A protein surface that mixes oily side chains with charged ones poses a double problem: a binder has to cover the nonpolar groups without stripping water from charges it cannot pair. The site considered here, on a SUI1 domain-containing protein from Nematocida, presented such a mixture across helices and loops, and the binder was a nanobody. Every structure and every verdict on binding came from prediction, not measurement.

Target sequence: MHDLNEDMVFSDDETKFEDNEIHVRKQNRKGRKWLTTVENIPESFDITKLMTALKRELCCNGTIVTETATGKKVMQMQGNHGTKIQARLQEIFPAYKVLFFGN

Starting nanobody: EVQLVESGGGVVQPGGSLRLSCAASGFTGPPDMMYWYRQAAGIERELIASITLGGGPYYVDSVKGRFTISRDNSENTMYLQMNSLRAEDTGLYYCTALDFALITPRIPSVSPYWGQGTLVTVSS

Co-folded model of the target and the binder:
């Protein structure tokens, strides 16, 4: 048997990850304009329906973008909504840690 | 009107199994999230499992490997298969659900609709 096969198997032990975390970030775009982003929403979940509900609740514009490196979807909402989005998502996903990063 | 009805509770010995059901009605389609909570005497309700519309399950550590959550969206019914039951699993089991279409600015949170619960007693 060839020892080379054992060297090739290590890639199956991939990264333990933070699959119970949803990340809400607040970014200052320019002056008093803000962008709030939400990452790591479970892929089995209807992110478009969730965004529609949040846009209605917050009366703001929003879009879903796909990260080129990962293919994962990110919700982008205009305005400074981090605290409200964090609280609402924590109610929706009580088993997740909804973390807010920003000022 | 939204209603949630739990069933399948009973008395079992340690190591036994039960299957709980949660029938949901009054929603316009399958709920976006469904949840199982339990309440032991003298303790606040605690989440034990949840499932997304797409079938993504979540379990708290104390039930992982022993409980399996599932849902049948065509029947608006959720299930909890409980195996290897322990005395600490004794309690009143509730289901609840969330439909994003019902979120409005005038409802400050998704107040989960709660049923009467179904009692699970694990005793020798």
């Amino acid at each position: 048997m060839h020892d080379l096969n054992e060297d090739m198997v290590f890639s199956d032990d991939e990264t333990k990850f933070e699959d119970n975390e949803i990340h809400v970030r607040k970014q200052n775009r320019k002056g008093r304009k803000w962008l709030t982003t939400v990452e790591n929403i479970p892929e089995s979940f209807d992110i478009t329906k969730l965004m529609t509900a949040l846009k209605r609740e917050l009366c703001c514009n929003g879009t879903i973008v796909t990260e080129t490196a990962t293919g994962k979807k990110v919700m982008q909402m205009q305005g400074n909504h981090g605290t409200k989005i964090q609280a609402r998502l924590q109610e929706i996903f009580p088993a997740y840690k909804v973390l807010f990063f920003g000022n | 009107e939204v209603q949630l009805v739990e069933s399948g509770g009973g008395v079992v010995q340690p190591g036994g199994s039960l299957r709980l059901s949660c029938a949901a009605s009054g929603f316009t389609g399958p709920p976006d999230m469904m949840y199982w909570y339990r309440q032991a005497a003298g303790i606040e309700r605690e989440l034990i499992a949840s499932i997304t519309l797409g079938g993504g399950p979540y379990y708290v550590d104390s039930v992982k490997g022993r409980f399996t959550i599932s849902r049948d969206n065509s029947e608006n019914t959720m299930y909890l298969q409980m195996n290897s039951l322990r005395a600490e699993d004794t309690g009143l089991y509730y289901c609840t659900a969330l439909d994003f279409a019902l979120i409005t600015p005038r409802i400050p949170s998704v107040s989960p609709y709660w049923g009467q619960g179904t009692l699970v007693t694990v005793s020798s």

Residues were numbered sequentially along each chain, without an antibody scheme. In the starting model, all three binding loops (CDR1, CDR2 and CDR3) met the target, as did the nanobody's framework residue L47. Each design was built on the best sequence so far, called the template, and compared with it.

The first design swapped G to L at position 54 in CDR2, where glycine formed a backbone-to-backbone hydrogen bond with target S44. Once leucine was introduced, the nanobody was predicted to bind neither more tightly nor more weakly. L54 rested against S44, perhaps trading the bond for packing of similar worth. Glycine was kept.

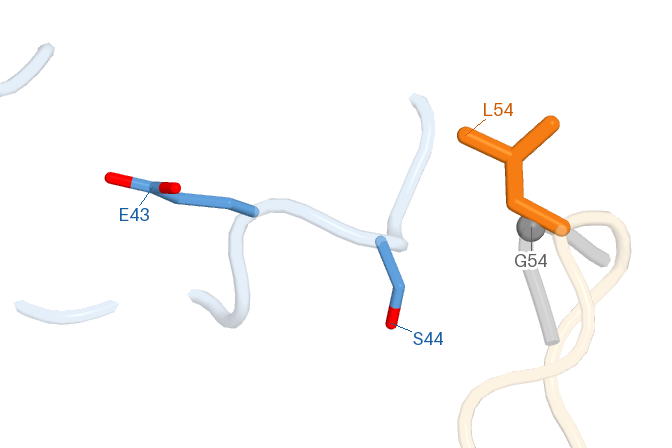
G to L at position 54 beside target E43 and S44, with the old side chain gray, the new one orange and target residues blue. These views use one predicted model apiece and draw its polar contacts as dashes; some don't hold up in repeat predictions, and the text doesn't count them.

The next swap was I to T at position 107 in CDR3, where isoleucine only grazed target R88. For this variant, predicted affinity rose, and it became the template. T107 touched R88 just as lightly, so the contacts did not explain the gain, although a polar side chain may have suited a position with so little target to cover.

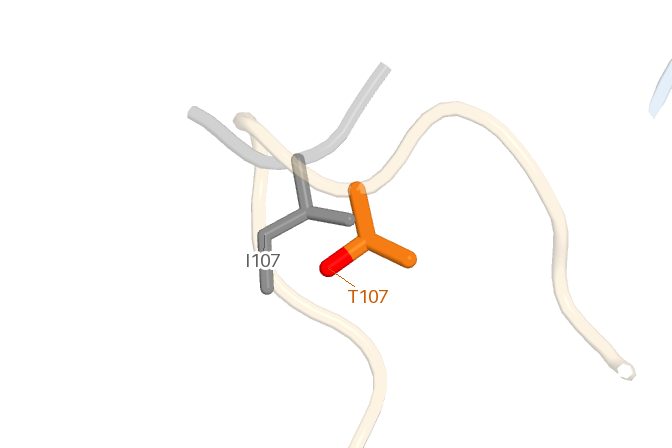
I to T at position 107, with no target residue near enough to draw.

Nearby, S was swapped to H at position 109, which had no lasting contact with the target. Computationally, this design bound comparably to the template and was set aside. H109 merely brushed target R88, apparently too lightly to matter.

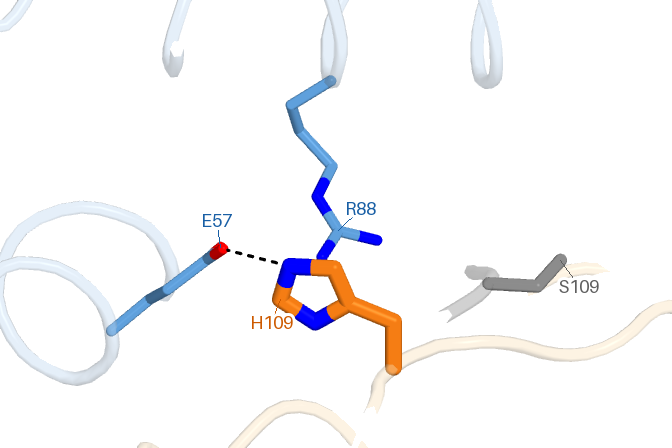
S to H at position 109 near target E57 and R88, with the old binder laid onto the new pose.

Another design swapped F to K at position 100 in CDR3. The phenylalanine lay against target F45, K49, L50 and I92, and its backbone hydrogen-bonded to target R56. Once the swap was made, the predicted interaction was severely undermined. No reliable pose emerged, but a likely cause was the placing of a positive charge among nonpolar groups and beside another lysine.

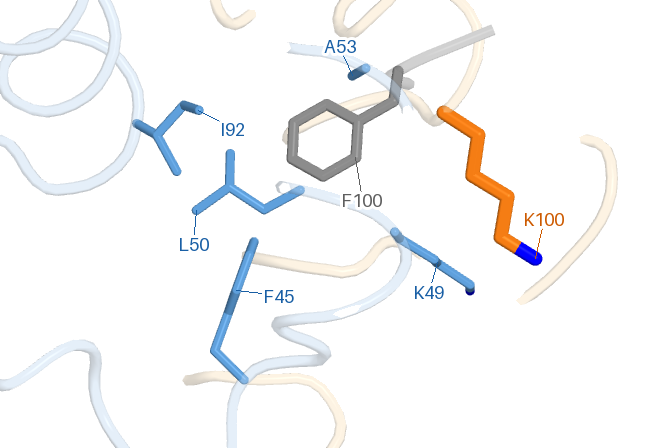
F to K at position 100, with target F45, K49, L50, A53 and I92.

In CDR1, M was swapped to Q at position 33, where methionine leaned on target F45. The model suggested that this hindered recognition, so methionine stayed. Q33 only skimmed target F45, I92 and F93. Glutamine is similar in length to methionine, but its amide seeks hydrogen bonds, which these oily side chains presumably left unsatisfied.

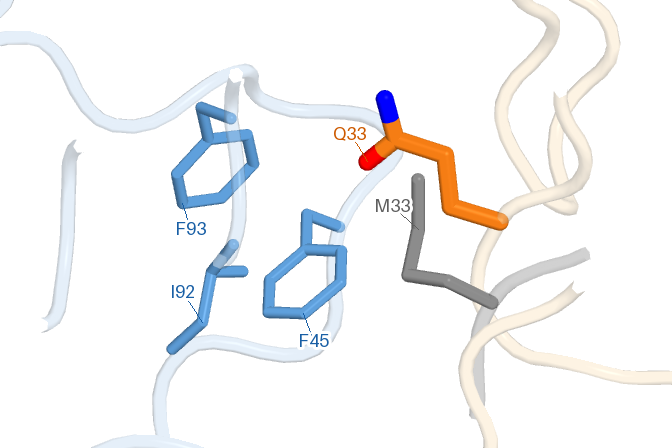
M to Q at position 33, with target F45, I92 and F93.

A swap of F to H at position 100 replaced the ring that lay among target F45, K49, L50 and I92. With histidine introduced, the nanobody became a weaker binder in the prediction. H100 touched K49 and hydrogen-bonded to it but left the other three, and binder I103 lost its backbone bond to target R56. Added packing by CDR1 apparently could not compensate for a smaller, more polar ring.

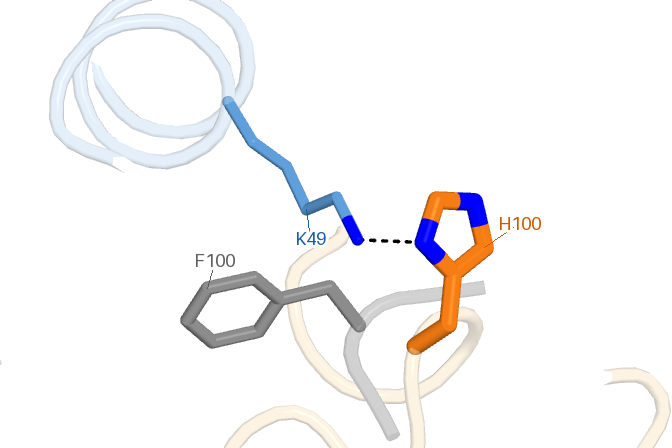
F to H at position 100 beside target K49, with the old binder laid onto the new pose.

Three swaps were then combined: Y to G at position 35, F to Y at position 100 and P to L at position 108. Binder Y35 had bonded to the backbone of target I92 and covered target P94, F100 had occupied the nonpolar patch, and P108 had grazed target R88 and E91. Predicted affinity fell steeply, and the design was dropped. No dependable pose remained. Losing the Y35 ring or burying a hydroxyl at position 100 could each have been costly, but no single swap could be blamed.

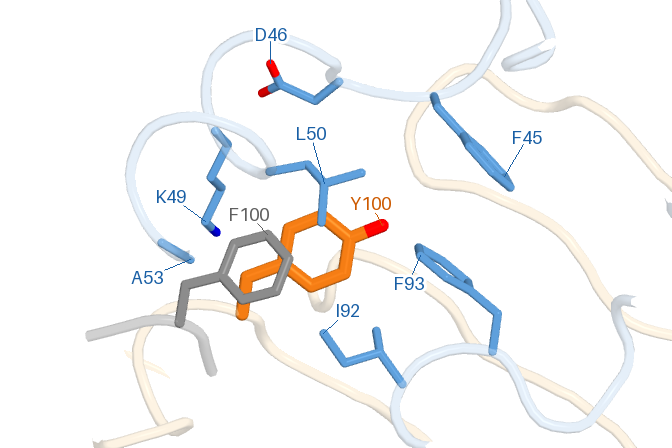
F to Y at position 100, with target F45, D46, K49, L50, A53, I92 and F93.

The following design swapped F to E at position 100, again replacing the ring that met target F45, K49, L50 and I92. Computationally, it bound less favorably than the template. E100 formed a salt bridge with K49, but the pose shifted and binder I103 lost its bond to target R56. The ion pair, even with new packing elsewhere, probably did not repay the loss of nonpolar contact here.

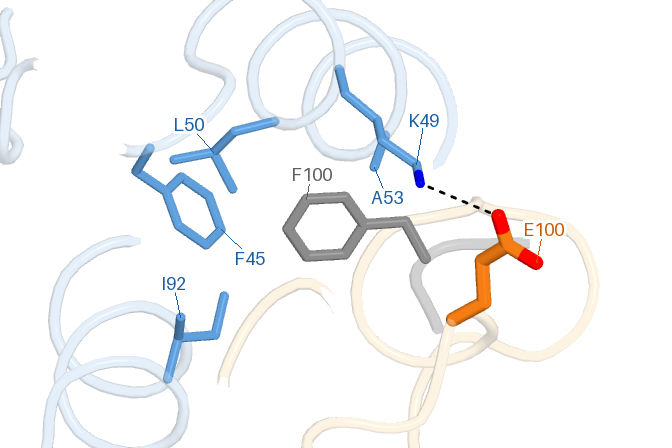
F to E at position 100, with target F45, K49, L50, A53 and I92.

One residue along, A was swapped to S at position 101, which lightly touched target R56. With this swap made, the modelled interaction was preserved. S101 made the same glancing contact, suggesting that its hydroxyl added little, and alanine was retained.

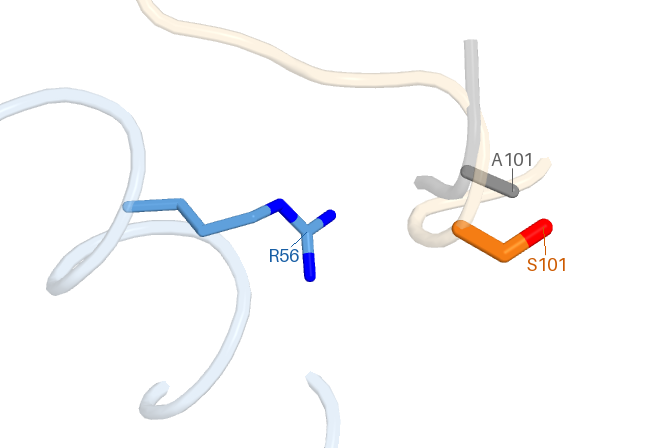
A to S at position 101, beside target R56.

Next came S to G at position 109, where serine still lacked a steady partner. The model suggested that this enhanced recognition, and the design became the template. The G109 backbone hydrogen-bonded to target R88, while some packing elsewhere was gained and some lost. Glycine permits backbone angles that serine and histidine disfavor, which may have let the loop turn toward the arginine.

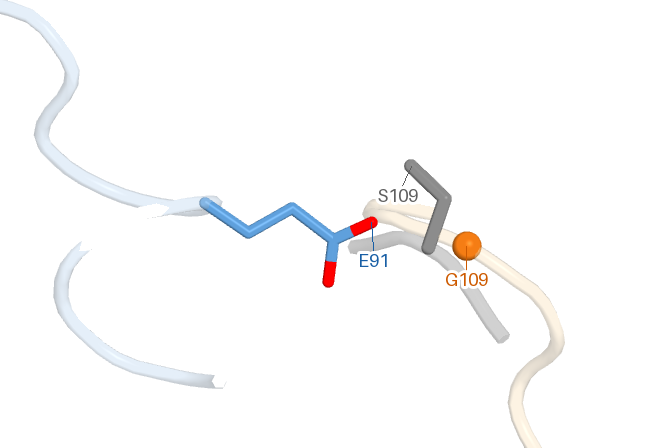
S to G at position 109, near target E91.

In CDR1, D was swapped to T at position 32, where aspartate lay against target K49 and formed a salt bridge with it. Once threonine was introduced, the nanobody became a weaker predicted binder. T32 settled against target F45, and binder D99 also lost its bridge to K49. Leaving that lysine without these acidic partners probably outweighed the new packing, and D32 was kept.

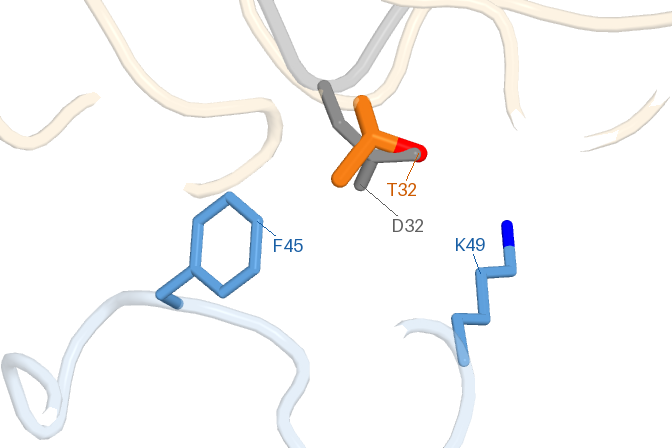
D to T at position 32, with target F45 and K49.

A further design swapped F to L at position 100, whose ring in this template contacted target K49, L50, I92 and F93. For this variant, predicted affinity rose, and leucine was carried forward. L100 fitted against target F45, K49, L50 and A53, with a backbone bond to R56. Binder T52 gained hydrogen bonds to target S44, although the binder's D99 salt bridge and G109 backbone bond were lost. A branched, fully nonpolar side chain may have matched the helix surface better than a flat ring.

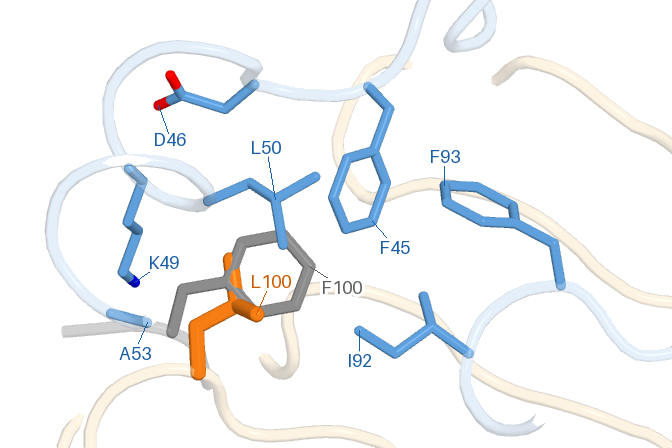
F to L at position 100, with target F45, D46, K49, L50, A53, I92 and F93.

The next design combined P to T at position 57, P to G at position 108 and G to S at position 109. Binder P57 had no steady contact, and the other two only skimmed target R88 and E91. Computationally, this design bound more favorably than the template and replaced it. T57 still had no steady partner, S109 brushed E91, and the G108 backbone bonded to R88. Binder V110 now lay against that arginine in place of I103. Flexibility at position 108 may have done what it earlier did at 109, but the swaps were not tested separately.

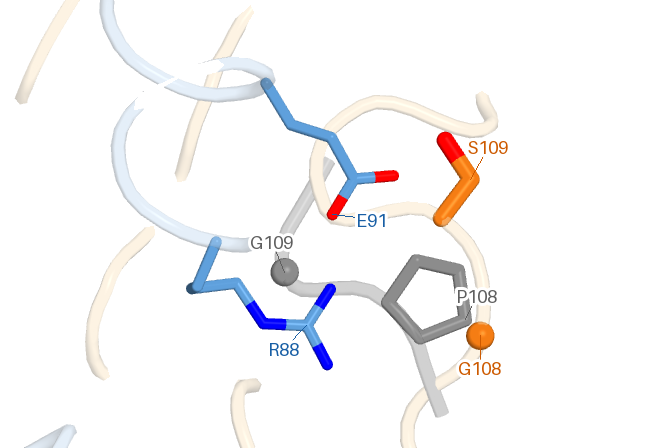
P to G at position 108 and G to S at position 109, with target R88 and E91.

Then L was swapped to W at position 100, where leucine sat against target F45, K49, L50 and A53 and bonded through its backbone to R56. Once this swap was made, the predicted interaction was undermined, so leucine stayed. W100 touched the same side chains, but binder positions 100, 101 and 103 all lost their backbone bonds to R56, and binder D32 came near the like charge of target D46. The bulky indole probably pushed the loop out of place.

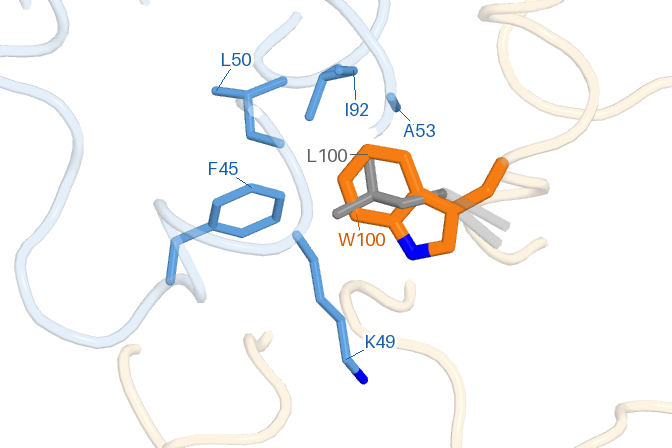
L to W at position 100, with target F45, K49, L50, A53 and I92.

Another combination joined G to T at position 54, L to Y at position 98 and V to R at position 110. Glycine had bonded to the backbone of target S44, leucine had covered target F45 and I92, and valine had rested on target R88 and E91. The model suggested that recognition was essentially unaffected, and the template stood. T54 bonded to the S44 backbone, Y98 hydrogen-bonded to E91 while touching it and I92, and R110 only grazed E91. Gains may have offset losses, which included backbone bonds from binder A101 and T107.

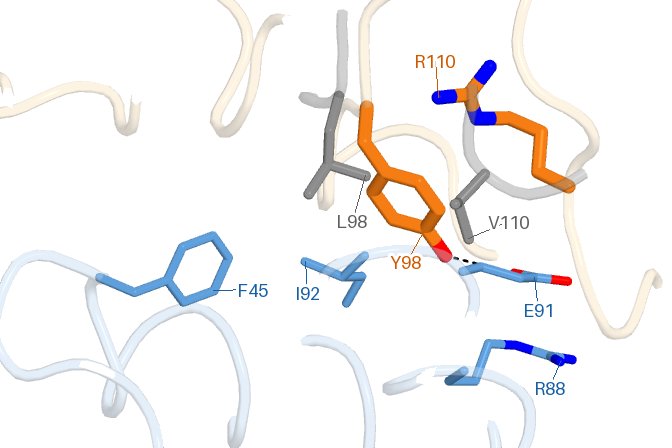
L to Y at position 98 and V to R at position 110, with target F45, R88, E91 and I92.

A lone swap of V to N at position 110 also replaced the valine lying against target R88 and E91. Predicted affinity stayed level, and valine was retained. N110 touched E91 and hydrogen-bonded to it, but binder A101 lost its bond to target R56 and binder I103 drew away from target A53 and E57. These changes may have roughly cancelled.

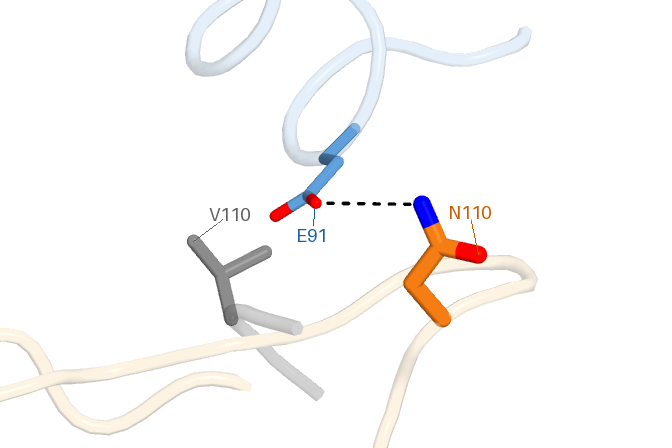
V to N at position 110 beside target E91, with the old binder laid onto the new pose.

The best design overall differed from the start by P to T at position 57, F to L at position 100, I to T at position 107 and P to G at position 108, with position 109 back at serine. It was predicted to bind far better than the starting nanobody, and its interface was modelled with moderate confidence.

Final nanobody: EVQLVESGGGVVQPGGSLRLSCAASGFTGPPDMMYWYRQAAGIERELIASITLGGGTYYVDSVKGRFTISRDNSENTMYLQMNSLRAEDTGLYYCTALDLALITPRTGSVSPYWGQGTLVTVSS

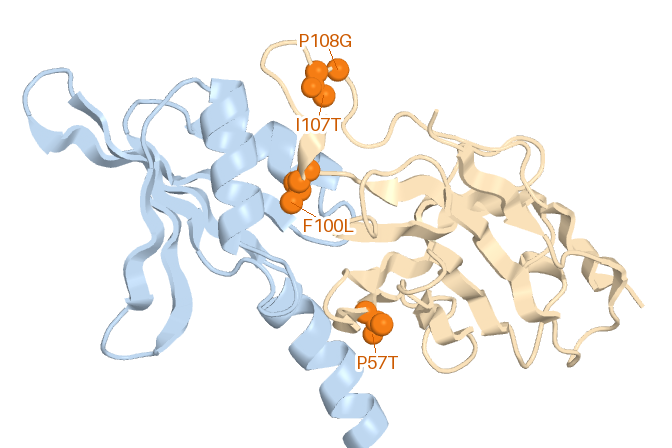
The whole final complex, with the target pale blue, the binder pale orange and side chains that differ from the start as orange spheres.

Taken together, the predictions favored nonpolar side chains of moderate size around target F45. Binder position 100 did best with leucine, followed by phenylalanine, and position 33 preferred methionine to glutamine. At the edge of this patch, they favored an acid at binder position 32 to pair with target K49. Binder Y35, L47, T52, Y58 and L98 also supported the modelled interface, though none was varied alone.

The predictions also favored a CDR3 able to offer its backbone to target R56 and R88, with threonine at position 107 and a glycine at 108 or 109. Binder positions 54, 101 and 110 tolerated the swaps tried without benefiting. The changes to avoid were charge, polarity or excess bulk at position 100, an amide at position 33 and loss of the acid at position 32. A new hydrogen bond or salt bridge did not improve predicted binding when it came at the expense of the nonpolar center.